# Mutating a nanobody against phosphoribosylglycinamide formyltransferase

The target is phosphoribosylglycinamide formyltransferase from Negativicutes, or possibly one domain of it: MTGEELALEIRKLLLIEGNISETQAAKLIGMSQQNFSQKLKSGTLRYSEVNKLLNALGYEITWNKTKSPNND

The starting binder is a 125-residue nanobody: QVQLVESGGGSVQAGGSLRLSCAASGNTSDIYQMGWFRQGPGKEREGVASIRTVLGRTYYTDSVKGRFTISQDNAKNTIYLQMNSLKPEDTAMYFCAGANVAGDDVDAPDRYDYWGRGTQVTVSS

Folding the sequences together gives this model.
Amino acid sequence: MTGEELALEIRKLLLIEGNISETQAAKLIGMSQQNFSQKLKSGTLRYSEVNKLLNALGYEITWNKTKSPNND
Amino acid sequence: QVQLVESGGGSVQAGGSLRLSCAASGNTSDIYQMGWFRQGPGKEREGVASIRTVLGRTYYTDSVKGRFTISQDNAKNTIYLQMNSLKPEDTAMYFCAGANVAGDDVDAPDRYDYWGRGTQVTVSS
């Protein structure tokens, strides 16, 4: 997932969860709106920042191990 | 790590009012949902009201809508439950709860990571 794709997914979630503004989203994670908007555009949000935002929206980040190439 | 302490319980006649408080302390910056649950005599614990801590959205079980109001004071890491027009069926142990992941439901105890010890509310007829 590219930073651009992540930014799009985050904007979709903000819309779905009640049309949450970038100002409100930045407040959720203790960041200025200007800094949040720039990091979102440039794809430079840190994992901790993304995780906090998603948890506040009701989502958890999980890892799923991919299957190994077929050896059967 | 996170402690939740309820206060404001007591006895009141039907039609009366009480205000519960729940103070959160410790590592509270990642608590995105708080709520009130209650357990009456011989009943299962049920959700009463919840609030998203930053967004401020509130949710209520049907039996308390219009009578109970959940609110918060973020500067004090405290939530409140104003209980008006109390009925004998509101008699219960009331528990404060907090969660690291927010939600839209009011009666989902498995969502909550932190629990207070409870405060008793008794409503006499």

The site combines the target's helical residues E17, L28, K52, N55 and A56 with its loop residues G18, I20, G58, Y59 and E60, a mixture of nonpolar patches and charged or polar groups. All structures and binding effects here are computed, not measured.

Numbering runs sequentially along each chain rather than following an antibody scheme. Mutations always belong to the nanobody, and each trial is built on and compared with the best design so far. At the outset that is the starting nanobody, which the modelling cannot place on the target with confidence.

## The three binding loops

Trial 1 combines Y32→L + N100→Y and is expected to hurt. CDR1 gives up an aromatic ring while CDR3 gains one. Neither design has a dependable pose, so no contact explains the decline, and the starting sequence stays.

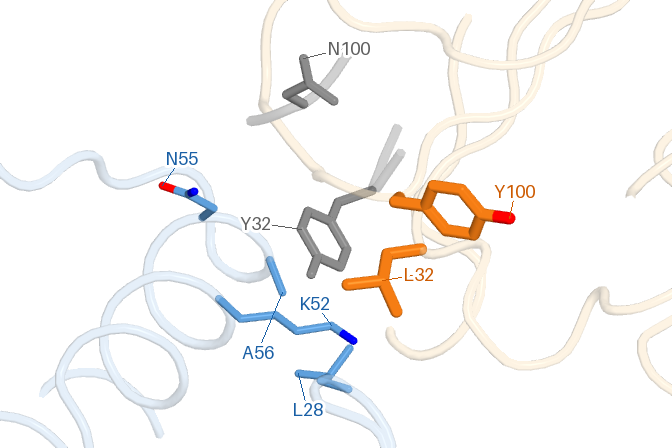
Y32→L + N100→Y with target L28, K52, N55 and A56; in the close-ups, old side chains are gray, new ones orange and target residues blue. Dashes in these pictures mark polar contacts in a single prediction; the description keeps to bonds found in a majority of the models.

In trial 2, R52→K + V54→I + L55→Y is expected to hurt binding. These CDR2 mutations keep the positive charge at 52 and enlarge two hydrophobic side chains. The pose remains uncertain, and the loss cannot be assigned to any one of them.

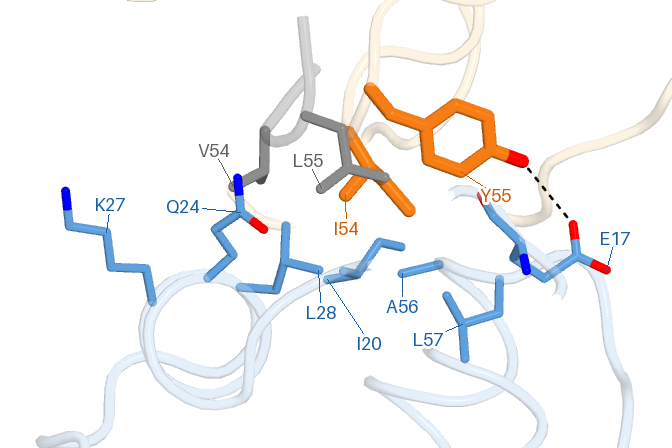
V54→I + L55→Y with target residues including E17, I20, K27 and L28.

Trial 3 makes Q33→M + V101→I + D110→E, with no appreciable effect expected. CDR1 becomes less polar, and two CDR3 side chains each grow by one carbon. The nanobody still has no clear placement, and the mutations are dropped.

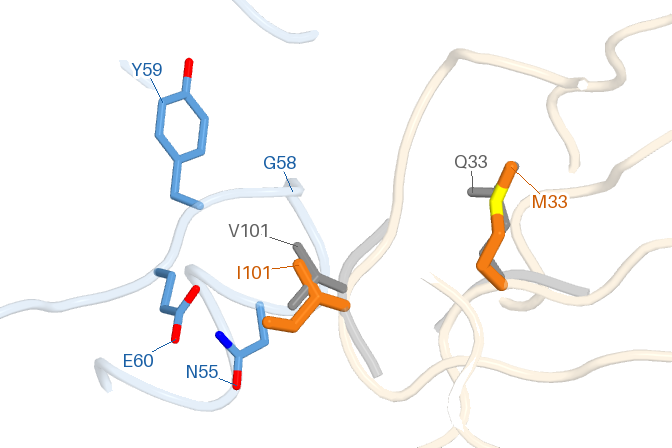
Q33→M + V101→I with target N55, G58, Y59 and E60.

N100→H + V101→Q, in trial 4, is expected to hurt. The pair puts an imidazole ring into CDR3 and replaces the hydrophobic valine beside it with an amide. Whether either group finds a partner cannot be read from such an unsettled model.

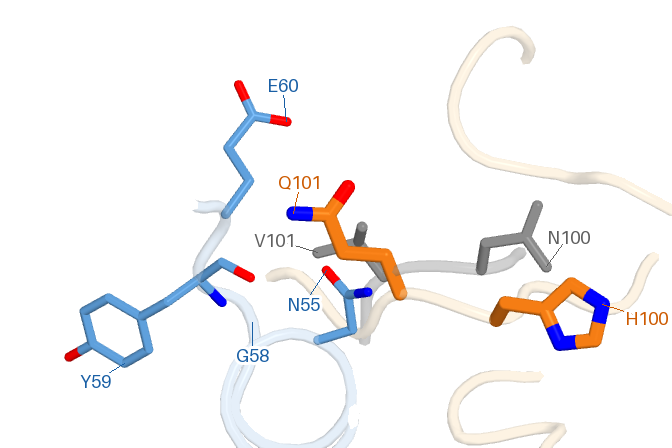
N100→H + V101→Q with target N55, G58, Y59 and E60.

Trial 5 tests Y32→H alone, and predicted binding is about the same. A smaller, more polar ring at this CDR1 position does not establish a pose, so the tyrosine stays.

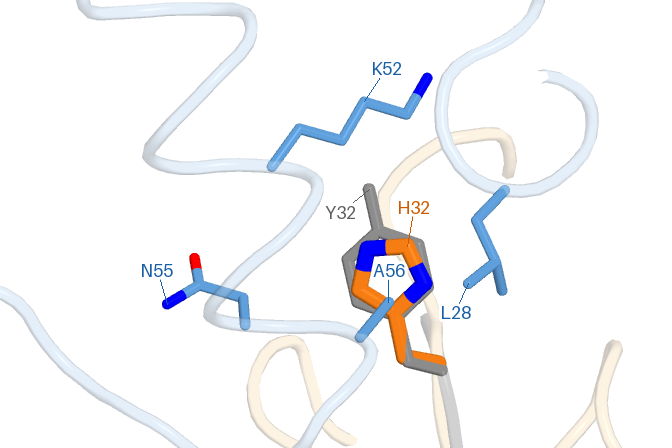
Y32→H with target L28, K52, N55 and A56.

For trial 6, Y32→R + A102→V + D104→G is expected to hurt. CDR1 gains a positive charge, while CDR3 gains a branched side chain and trades an acid for flexible glycine. There are no trustworthy contacts to show which of these matters.

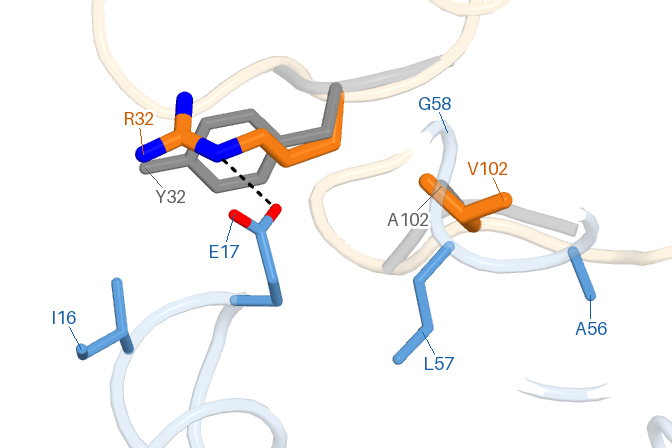
Y32→R + A102→V with target I16, E17, A56, L57 and G58, the old binder laid onto the new pose.

Trial 7 introduces Y32→K + V54→I + R57→D, a set expected to hurt. It puts a positive charge in CDR1 and, in CDR2, enlarges position 54 and reverses the charge at 57. With the docking still doubtful, the cause is unknown.

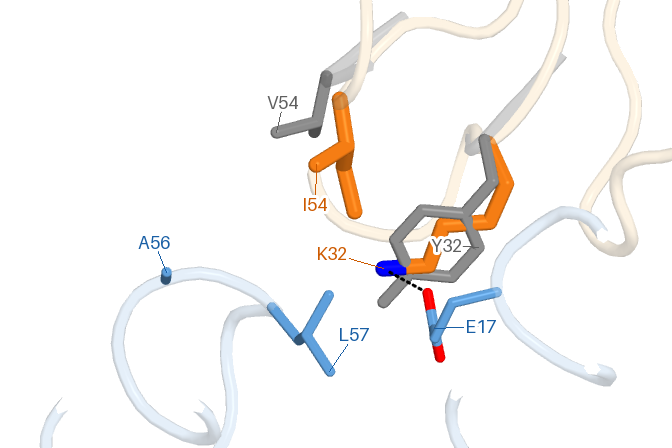
Y32→K + V54→I with target E17, A56 and L57, the old binder laid onto the new pose.

With R52→M + V101→I + A102→P, trial 8 is expected to hurt too. Methionine removes a charge from CDR2, and proline restricts the CDR3 backbone and takes away a hydrogen-bond donor. The model cannot tie the result to either effect, or to the isoleucine.

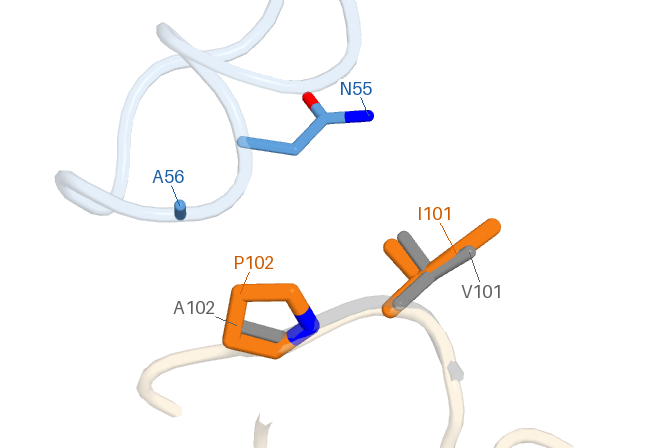
V101→I + A102→P with target N55 and A56, the old binder laid onto the new pose.

Trial 9 pairs Y32→V + R57→G, which is expected to hurt. Both mutations cut back large side chains, one in CDR1 and one in CDR2. Less surface is available for contact, though without a reliable pose that is only a possible explanation.

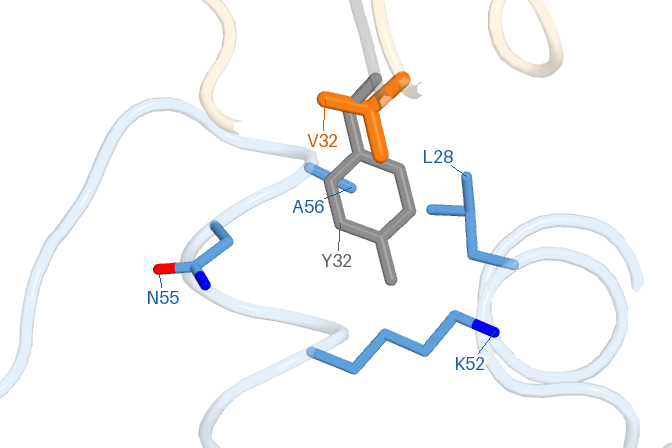
Y32→V with target L28, K52, N55 and A56.

## CDR2 positions 54 and 55

Trial 10, V54→Y + L55→I, is expected to make little difference. A large ring replaces valine, and the neighbouring leucine becomes its isomer. The placement stays unresolved, and neither mutation is kept.

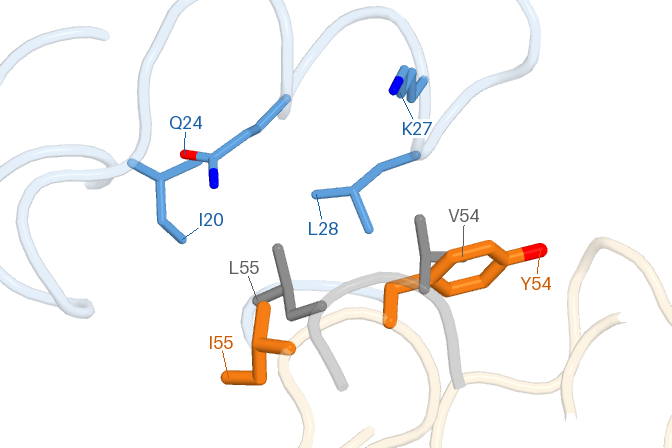
V54→Y + L55→I with target I20, Q24, K27 and L28.

L55→F on its own, in trial 11, is expected to be roughly neutral. Phenylalanine offers a broader, flatter hydrophobic surface than leucine, but no definite binding mode emerges.

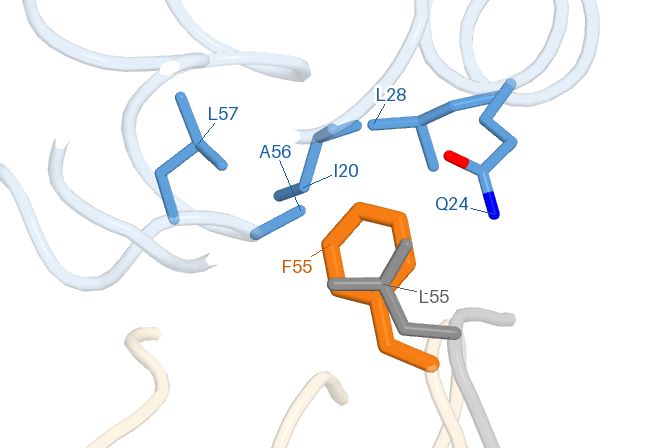
L55→F with target I20, Q24, L28, A56 and L57.

Trial 12 makes V54→T and leaves predicted binding essentially unchanged. Threonine keeps the shape of valine while swapping a methyl group for a hydroxyl. Because the pose is uncertain, this says little about what the position would need in a settled interface. The starting sequence remains the best design so far.

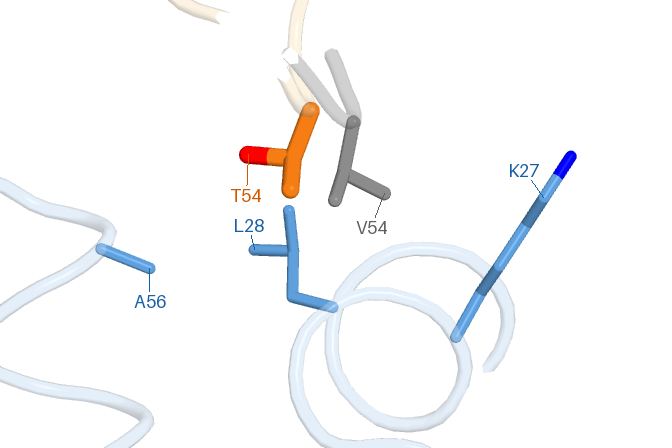
V54→T with target K27, L28 and A56.

## The surface around target E17 and A56

In trial 13, D30→N + Y32→N + D104→R is expected to help. Where the starting design had no assignable contacts, there is now a pose to read. In CDR1, the nanobody's N32 packs against target A56 and its N30 grazes target K52. In CDR3, R104 forms a salt bridge with target E17.

Turning an acid into a base plausibly suits a position facing a glutamate, and the salt bridge may help fix the orientation. The three mutations arrive together, however, so none can take the credit alone. All three are carried forward.

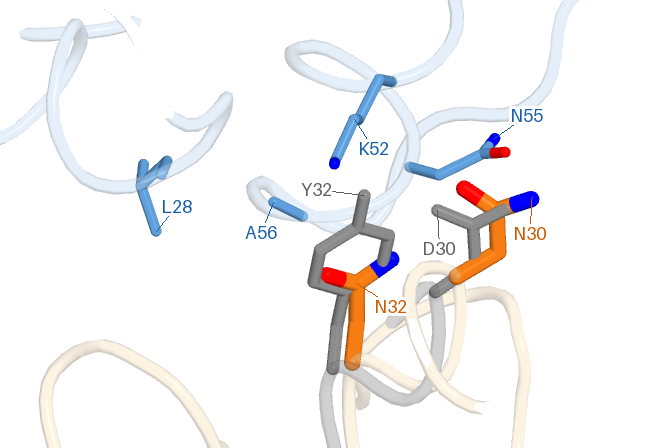
D30→N + Y32→N with target L28, K52, N55 and A56.

Trial 14 adds N32→F + V54→G, which is also expected to help. The nanobody's N32 rested only on target A56, whereas F32 lies against target K52, N55 and A56. A phenyl ring can cover both an alanine methyl and the carbon portions of neighbouring polar side chains. Meanwhile, V54 had packed against target K27 and L28, and G54 only brushes L28.

Contacts shift elsewhere too. The nanobody's L55 meets target I20 and its R57 hydrogen-bonds to the backbone of target E17, while its A102 stops packing on target A56. Glycine may let CDR2 settle differently, but its effect cannot be separated from that of the ring. Nor is a ring at 32 sufficient, since the starting design had tyrosine there. Both mutations join the best design so far.

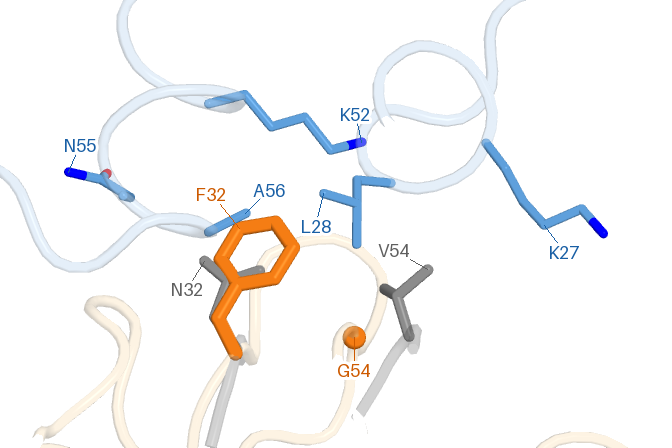
N32→F + V54→G with target K27, L28, K52, N55 and A56.

Trial 15 changes only R52→H, and this is expected to help greatly. The nanobody's R52 formed a salt bridge with target E17. H52 instead hydrogen-bonds to the backbone of target A56, and the contact between the nanobody's L55 and target I20 disappears.

A short, fairly rigid side chain that reaches the target's backbone may fit this space better than a long, flexible one. Simply removing arginine may not be enough: lysine and methionine here belonged to sets expected to hurt, albeit with other mutations and in the starting background. This single mutation shows that giving up a salt bridge can improve a predicted interface, and H52 is kept.

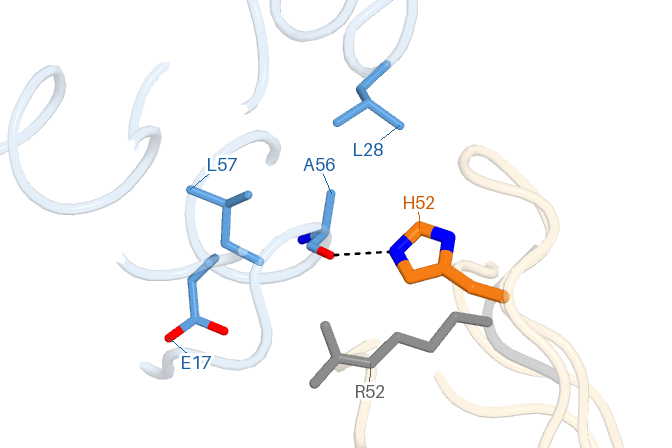
R52→H with target E17, L28, A56 and L57.

## The edge at target K52 and N55

S29→D + N100→K + D113→Q, in trial 16, is expected to leave binding about where it is. In CDR1, S29 only skimmed target K52, and D29 forms a salt bridge with it. In CDR3, K100 makes the same marginal contact with target N55 as N100 did, and position 113 has no lasting target contact with either residue.

The new charge pair may repay little more than the cost of shedding water, or the other mutations may offset it. The set is not carried forward.

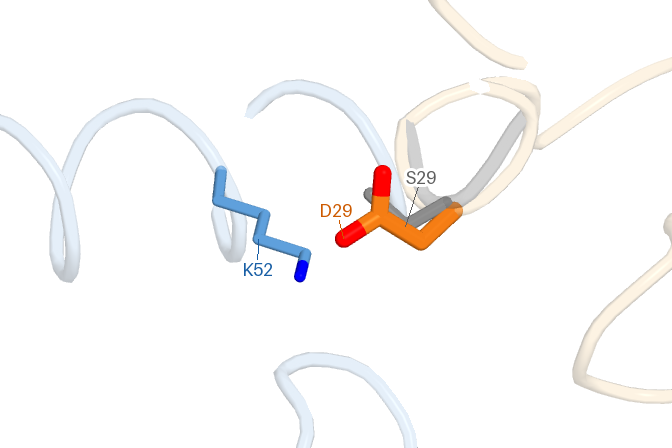
S29→D with target K52.

## What this target wants

The best design overall comes from trial 15 and carries D30→N + Y32→F + R52→H + V54→G + D104→R: QVQLVESGGGSVQAGGSLRLSCAASGNTSNIFQMGWFRQGPGKEREGVASIHTGLGRTYYTDSVKGRFTISQDNAKNTIYLQMNSLKPEDTAMYFCAGANVAGRDVDAPDRYDYWGRGTQVTVSS

It is predicted to bind far better than the starting nanobody, although confidence in its modelled interface is only moderate.

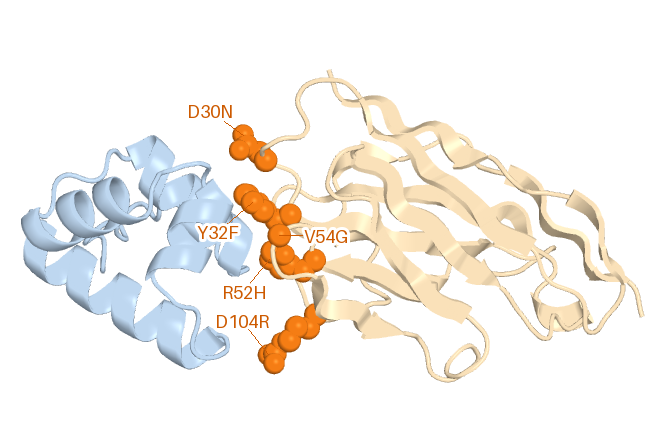
The whole final complex, with the target pale blue, the binder pale orange and the side chains that differ from the start as orange spheres.

The predictions favor nonpolar packing combined with hydrogen bonds to the target's backbone. On the nanobody, that means a phenyl ring at 32 against target K52, N55 and A56, leucine at 55 against target L28, and valine at 101 against target N55 and G58. Histidine at 52, the best-supported single choice, bonds to the backbone of target A56, and arginine at 57 to that of target E17. The main chain of the nanobody's A102 pairs with that of target N55. Its N30, G54 and R104 are worth retaining, though each was tested only alongside other mutations.

The predictions argue against keeping arginine at 52 for its salt bridge, or counting on an added charge pair with target K52. More tentatively, avoid replacing the nanobody's R57 or A102, since every set that did so is expected to hurt. Shape and backbone hydrogen bonding appear to be better guides here than charge matching alone.